Substitutions in a minibinder against a heme-degrading domain protein

The surface that the binder covers is built mostly from helices, bordered by loops, and mixes charged, polar and nonpolar residues. It belongs to a heme-degrading domain-containing protein from Actinomycetota.

The target's sequence is: MTTTGGYTSEGLRGESDSLVLSRFSLADALRLGRIATDLAIERGLPVLIEIRLGQRVAYRAALPGTTADNDEWLRRKFQVVSRFEQSTLAVRVEHEEKGRTFNDATGLPESEYAAHGGGWPLMVEGVGFVGMFGVSGLPQVADHQLIVESLGLYLAGQN

The starting design, a 63-residue minibinder, is: MRIKFKDFDGKEVEVELDYEELLAFIKAVRKTGNPAAVKLMKQVISAYFKQYPELFEDDEEYH

Modelled complex:
């Protein structure tokens, strides 16, 4: 059976467990957002980057080459994150492992929910789900990987 | 995956590192505060994800 990007649910669960935050303030959102934006600029990536703390947009960068279609994609990715508190790729792969698409399995409409890589639940140890981090503009695995790389670099530099 | 990065002396080194090992390395270094370990960590992370871009070529629509 083939899953998106060759990911497994087990691997994505390990990924999530390894990237839980110790804290997440507006200052932290600025730091994380700048890391993601700097990577994207360095690589010439046409991405929309957004971080929310609760319901509030804490960071947003729409890089050259994006359009309002990216905003719509990101909205639908965030619908999945806020509902399931998992990365959008993890939600997607879990259903693929069962031979179904996310939308078919759940009955949720594609017009409102996009289980495509590029949405991430910000989890704080001892607190839980506090916000969301999203990327739109690349093939979905690349959107997801930019998030993971950014979180890894952010966590490495936090001490 | 084999990745290349520079050690503290600027010498290029090559290691075999899978994704689970990368995540464990991130976890282990995040509490150190040691500037040299953090610098090496950033190089390892960047090197690892540079090897991944070939996946971009095989994709469905951009999202």
């Amino acid at each position: 059976m083939t899953t998106t990007g060759g990911y497994t649910s087990e691997g994505l669960r390990g990924e999530s467990d390894s990237l839980v935050l110790s804290r997440f303030s507006l200052a932290d959102a600025l730091r994380l957002g700048r890391i993601a934006t700097d990577l994207a600029i360095e690589r010439g990536l046409p991405v929309l980057i957004e971080i929310r703390l609760g319901q509030r947009v804490a960071y947003r960068a729409a890089l050259p080459g994006t359009t309002a279609d990216n905003d719509e994609w990101l909205r639908r990715k965030f619908q999945v994150v806020s509902r399931f508190e998992q990365s959008t790729l993890a939600v997607r792969v879990e259903h693929e492992e069962k031979g179904r698409t996310f939308n078919d399995a759940t009955g949720l409409p594609e017009s409102e929910y996009a289980a495509h890589g590029g949405g991430w639940p910000l989890m704080v140890e001892g607190v839980g789900f506090v916000g969301m981090f999203g990327v739109s503009g690349l093939p979905q695995v690349a959107d997801h990987q930019l998030i993971v790389e950014s979180l890894g670099l952010y966590l490495a530099g936090q001490n | 995956m084999r990745i290349k990065f520079k050690d503290f002396d600027g010498k290029e080194v090559e290691v075999e590192l899978d994704y689970e090992e990368l995540l464990a390395f991130i976890k282990a270094v995040r509490k150190t505060g040691n500037p040299a370990a953090v610098k090496l960590m950033k190089q390892v992370i960047s090197a690892y994800f540079k090897q991944y871009p070939e996946l971009f070529e095989d994709d469905e629509e951009y999202h």

Every structure here is a model, and every effect on binding is calculated rather than measured. Each mutant is made from and compared with the parent, meaning the best design so far.

What follows from L23A/Y62S, in the binder's first helix and its C-terminal tail? The predicted effect is negative, and the starting design remains the parent. Both side chains shrink, but neither design can be placed reliably on the target, so contacts offer no explanation.

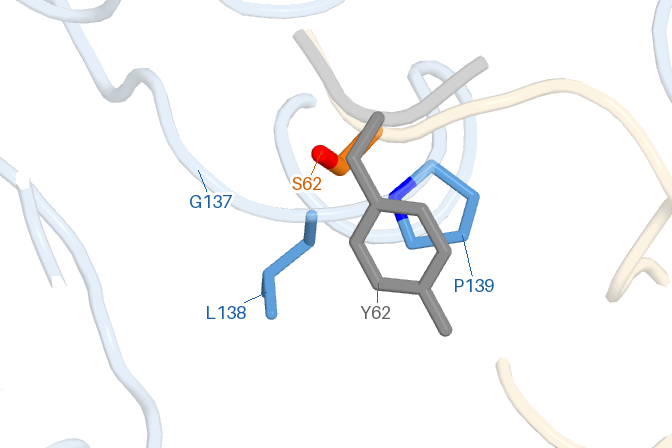
Y62S is shown near target G137, L138 and P139, with the old side chain gray, the new one orange and target residues blue. Only one of the repeated predictions is pictured each time, with dashes for its possible hydrogen bonds; the text follows the consensus of the predictions, so the two can differ.

How does Y52S, in the second helix, fare? Its predicted effect is neutral, and it is not kept. With or without the aromatic ring, the binder's position on the target is uncertain.

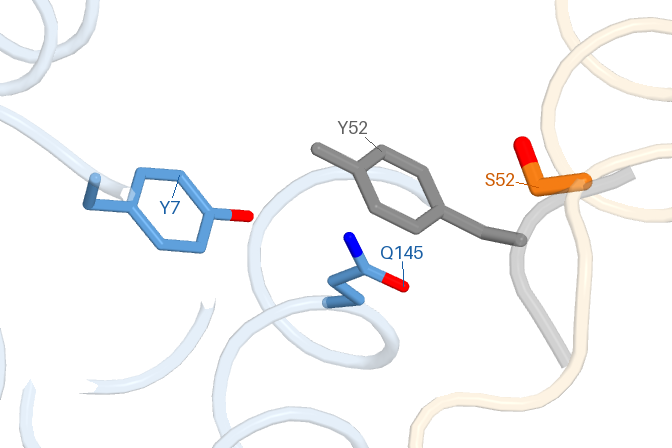
Y52S is shown with target Y7 and Q145.

What does T32V do in the first helix? The prediction is essentially unchanged, so the parent stays. Exchanging a hydroxyl for a methyl group leaves the binder without a settled placement.

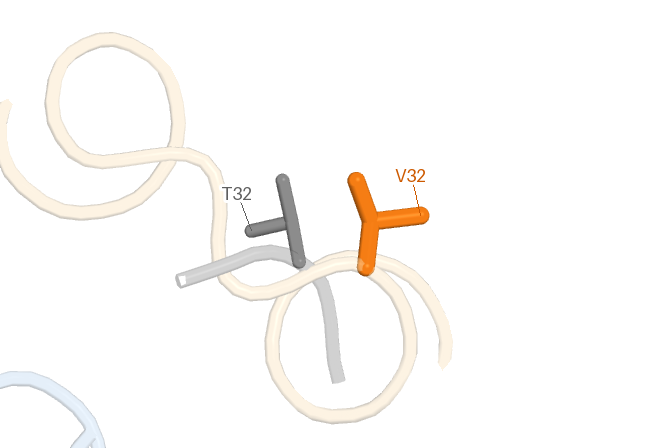
T32V is shown with the old binder laid onto the new pose and no target residue near enough to draw.

What about I45H/H63Q, in the second helix and at the tip of the tail? The pair has a negative predicted effect and is dropped. Position 45 becomes more polar, but without a dependable model of either complex the cause is unclear.

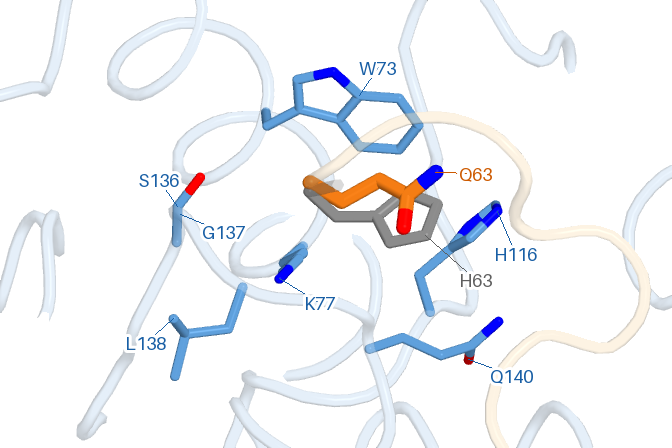
H63Q is shown among target residues including W73, K77, H116 and Q140.

What happens with S46R in the second helix? The predicted effect is positive, and this mutant becomes the parent. The binder now has a defined position, in which R46 forms a salt bridge with target E42 and lies against target L153. Arginine's long stem and charged tip probably supply what serine is too short to offer, despite the like charge of target R43 nearby.

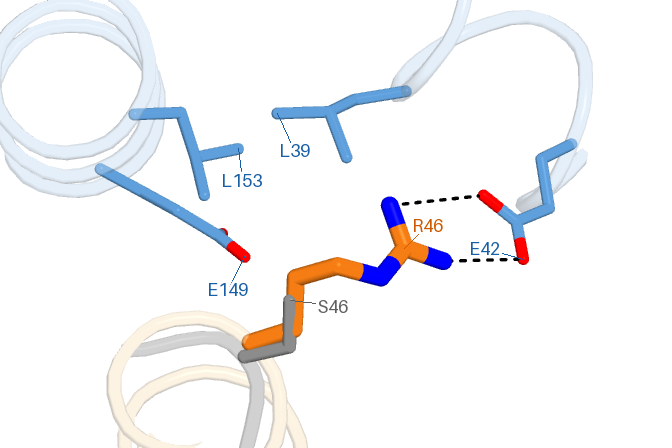
S46R is shown with target L39, E42, E149 and L153.

How does K27R/D59Y, in the first helix and the tail, compare? It is positive in predicted effect, and both substitutions are carried forward. Neither old residue has a lasting contact. Now R27 rests against target D17 and S18 and hydrogen-bonds to the latter, while Y59 meets target M1. Binder Y19 also reaches target Y7, and the backbone of binder L23 bonds to target S18. A wider hold on the target's N-terminal region may explain the gain, though neither substitution is tested alone.

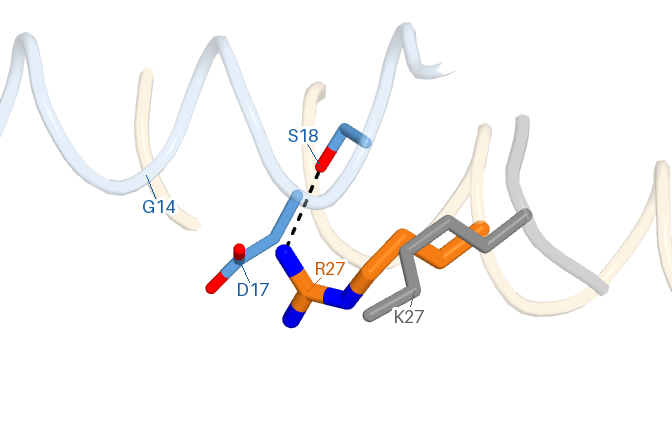
K27R is shown with target G14, D17 and S18.

What comes of R30H/E60Y, also in the first helix and the tail? The predicted effect is negative, leaving the parent in place. R30 hydrogen-bonds to the backbone of target S18 and V20 and touches target L155. H30 keeps L155 and adds target Q158, but its hydrogen bonds go to target L155 and N159. Position 60 has no stable contact in either form. Some contacts appear elsewhere, including binder I26 with target G152, while those of binder Y19, L23 and R27 with target Y7, S18 and D17, respectively, disappear. The losses may outweigh the gains, but the two substitutions cannot be separated.

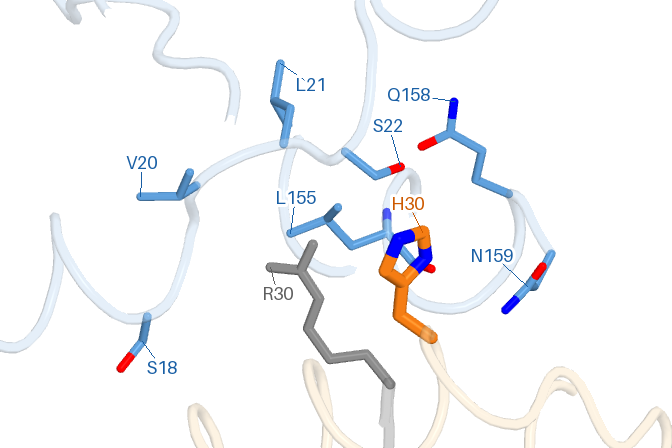
R30H is shown with target residues including S18, V20, L155, Q158 and N159.

What is the effect of F49W in the second helix? It is predicted to be strongly negative, so F49 stays. The phenylalanine sits against Q145, V148 and E149 on a target helix, whereas the tryptophan mutant has no reliable placement. The larger ring probably does not fit between the helices.

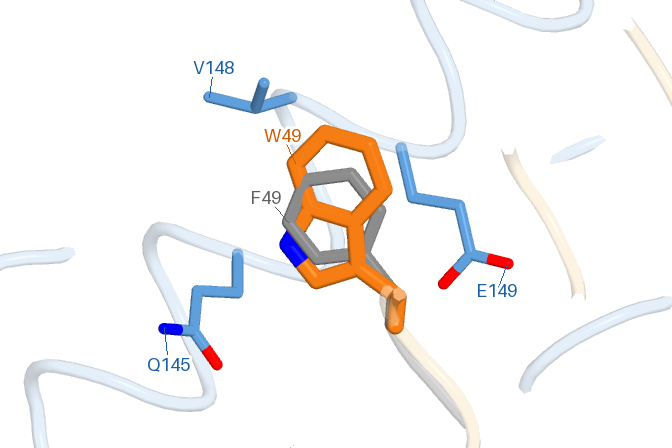
F49W is shown with target Q145, V148 and E149.

How does the design respond to N34S, in the loop between its helices? The predicted effect is negative, and N34 is retained. Neither residue steadily touches the target, yet binder L23 loses its bond to target S18, binder R27 its packing against target D17, and binder H63 its backbone bond to target G137. The asparagine may help shape the loop and so position the interface indirectly.

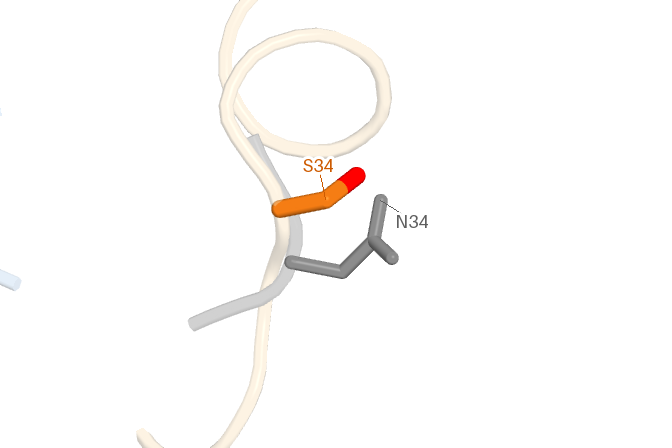
N34S is shown with no target residue close enough to draw.

Where does V38G/H63N, in the second helix and the tail, lead? To a positive predicted effect and a new parent. V38 leans on target A156, which G38 only grazes. N63 keeps the histidine's contacts with target W73, K77, H116, S136 and L138 but gives up G137 and Q140. Binder R30 shifts a hydrogen bond from the backbone of target V20 to that of D17. These changes, mostly losses, do not explain the improvement.

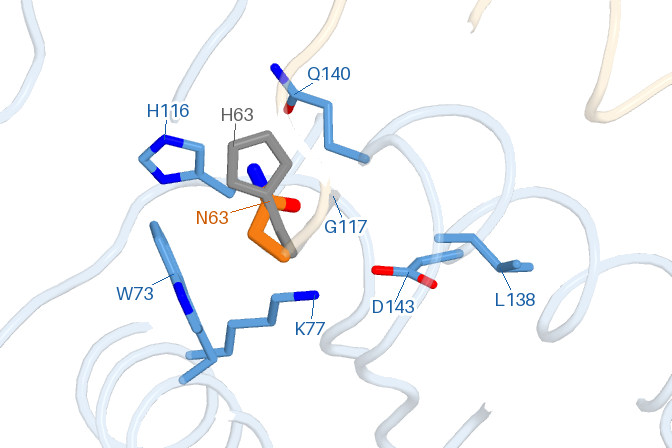
H63N is shown with target residues including W73, K77, H116, L138 and Q140.

What do the adjacent substitutions I45V/R46Y bring? Their predicted effect is negative, and neither is kept. V45 touches target E149, G152 and L153, as I45 does. Y46 lies against target L39 and E42, with a hydrogen bond to E42 replacing the salt bridge, and no longer reaches L153. Binder K42 also leaves target A156. New contacts, a salt bridge from binder R30 to target E125 and packing of binder M41 against target L155, apparently do not compensate. The lost charge at 46 is a plausible cause, though the smaller valine may contribute.

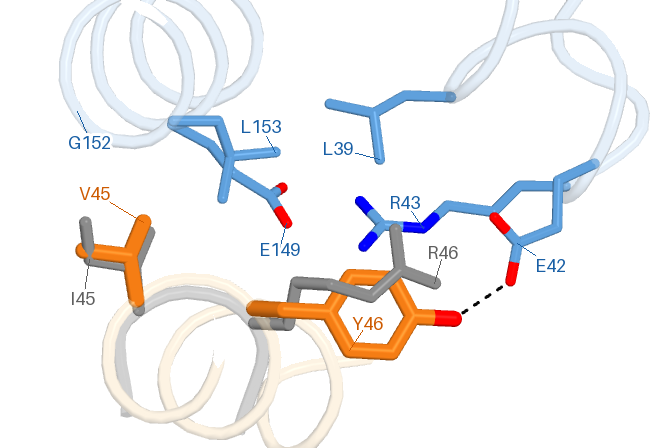
I45V and R46Y are shown with target L39, E42, R43, E149, G152 and L153.

And what of I45V/F56L, both in the second helix? The predicted effect is sharply negative, and the parent is unchanged. In the parent, I45 covers target E149, G152 and L153, and F56 rests on target G5 and V141. The mutant cannot be placed with confidence. Since the previous mutant keeps its place with V45, suspicion falls on the loss of the ring at 56, alone or in combination.

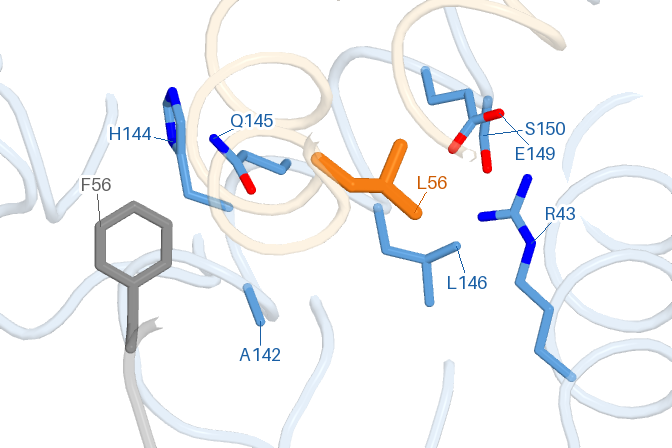
F56L is shown with the mutant laid onto the parent's pose, near target residues including R43, Q145, L146 and E149.

How does the aromatic exchange F56Y/Y62F turn out? It has a large negative predicted effect and is discarded. The parent sets F56 against target G5 and V141, and Y62 against target L138 and P139, while the mutant's position is uncertain. A hydroxyl may be unwelcome at the nonpolar contact of 56, or missed at 62, and this pair cannot tell us which.

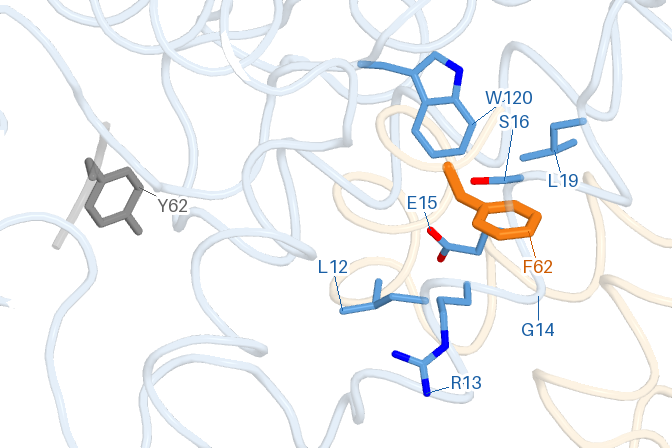
Y62F is shown with the mutant laid onto the parent's pose, near target residues including L12, E15, L19 and W120.

What results from I45A/E60R? The predicted effect is strongly negative, so both original residues remain. The binder loses its defined placement. Because E60 has no persistent contact while I45 lies over target E149, G152 and L153, the packing removed by alanine is the likelier cause, although the charge reversal could also matter.

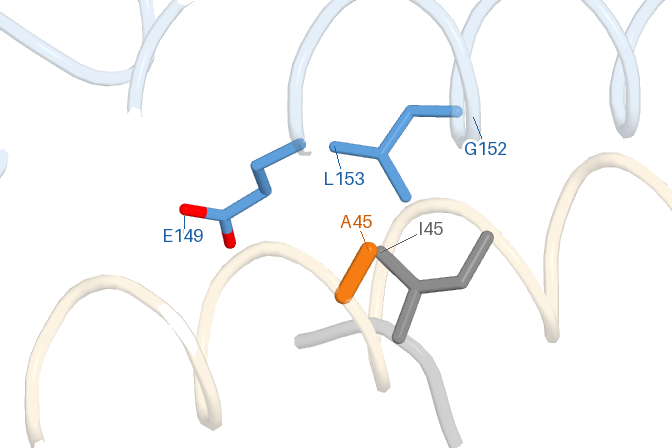
I45A is shown with the mutant laid onto the parent's pose, beside target E149, G152 and L153.

What does R30I do by itself? Its predicted effect is large and negative, and it is not adopted. Isoleucine still touches target L155, but its side chain cannot make arginine's hydrogen bonds to the backbone of target D17 and S18. A new bond from binder N63 to the backbone of target Q140 does not rescue it. Position 30 appears to need a polar group as well as packing.

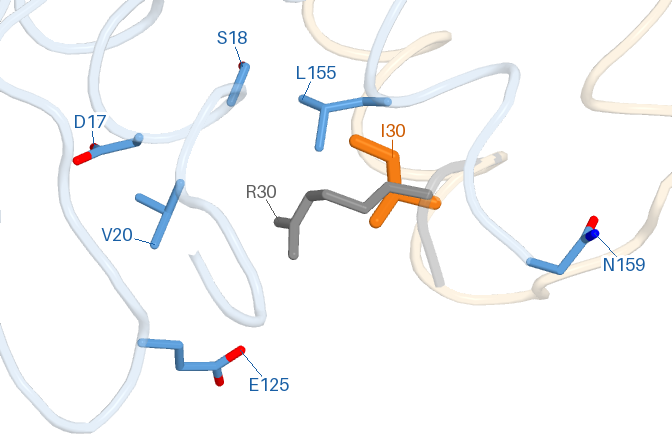
R30I is shown with target residues including D17, S18, V20, E125 and L155.

How does Y52L/P53R, late in the second helix, perform? The predicted effect is positive, and the pair joins the parent. L52 settles against target Q145, which Y52 only brushes. P53 has no regular partner, whereas R53 forms a salt bridge with target E149 and lies along target R43 despite their like charges. Binder I26 gains target L155, and binder R30 bridges to target E125 while moving a hydrogen bond from target D17 to V20. Binder Y19 loses target Y7, and binder L23 its bond to target S18. The new charge pairs plausibly help, but the credit cannot be divided between the substitutions.

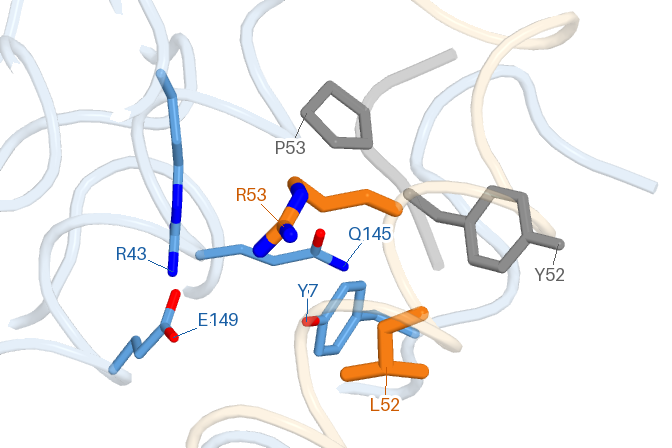
Y52L and P53R are shown with the old binder laid onto the new pose, beside target Y7, R43, Q145 and E149.

What happens when R30H is made alone in this parent? Here the predicted effect is positive, and the substitution is kept. R30's hydrogen bond to target V20 and salt bridge with target E125 give way to hydrogen bonds from H30 to target S22 and the backbone of target L155, with packing against L155 preserved. Binder L23 gains target L19, while binder R27 leaves target S18 and binder L52 leaves target Q145. Histidine seems to supply both packing and polarity in compact form. The earlier result with R30H/E60Y may therefore reflect E60Y or the different parent.

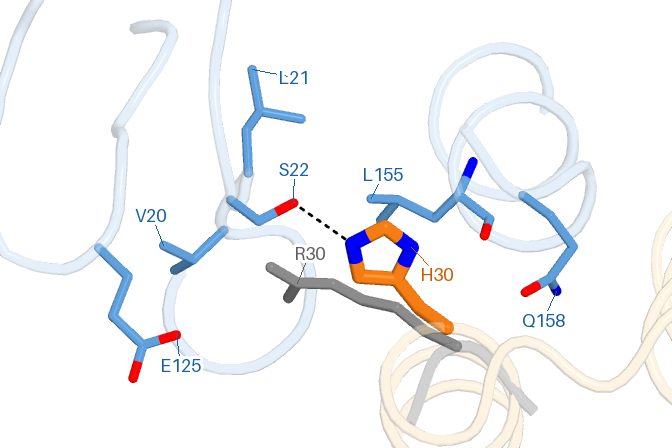
R30H is shown with target V20, L21, S22, E125, L155 and Q158.

This last mutant is the best design overall. It carries K27R/R30H/V38G/S46R/Y52L/P53R/D59Y/H63N, has a confidently modelled interface, and is predicted to bind far better than the start.

Its sequence is: MRIKFKDFDGKEVEVELDYEELLAFIRAVHKTGNPAAGKLMKQVIRAYFKQLRELFEDYEEYN

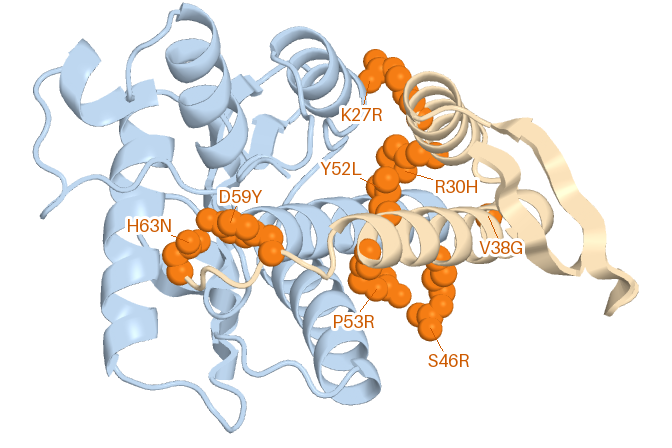
The whole final complex is shown with the target pale blue, the binder pale orange and the side chains that differ from the start as orange spheres.

The predictions favor a binder that lays nonpolar side chains along the target helix running from V141 to A156. Binder I45 covers target G152 and L153, binder F49 fits against target Q145, V148 and E149, and binder F56 meets target V141 and G5, with support from binder I26, M41 and K42. Beside this strip they favor arginines that reach acidic residues: R46 for target E42, the clearest case because it is tested alone, and R53 for target E149.

In the first helix, the models prefer a side chain at 30 that both packs against target L155 and makes hydrogen bonds, while binder Y19, L23 and R27 hold the target stretch from E15 to L19. In the tail, Y59, Y62 and N63 touch target M1, P139 and W73, respectively. The predictions argue against tryptophan at 49, isoleucine at 30 and serine at loop position 34. They also suggest avoiding a smaller residue at 45, loss of the charge at 46 and changes to the rings at 56 and 62, though that evidence comes only from paired substitutions.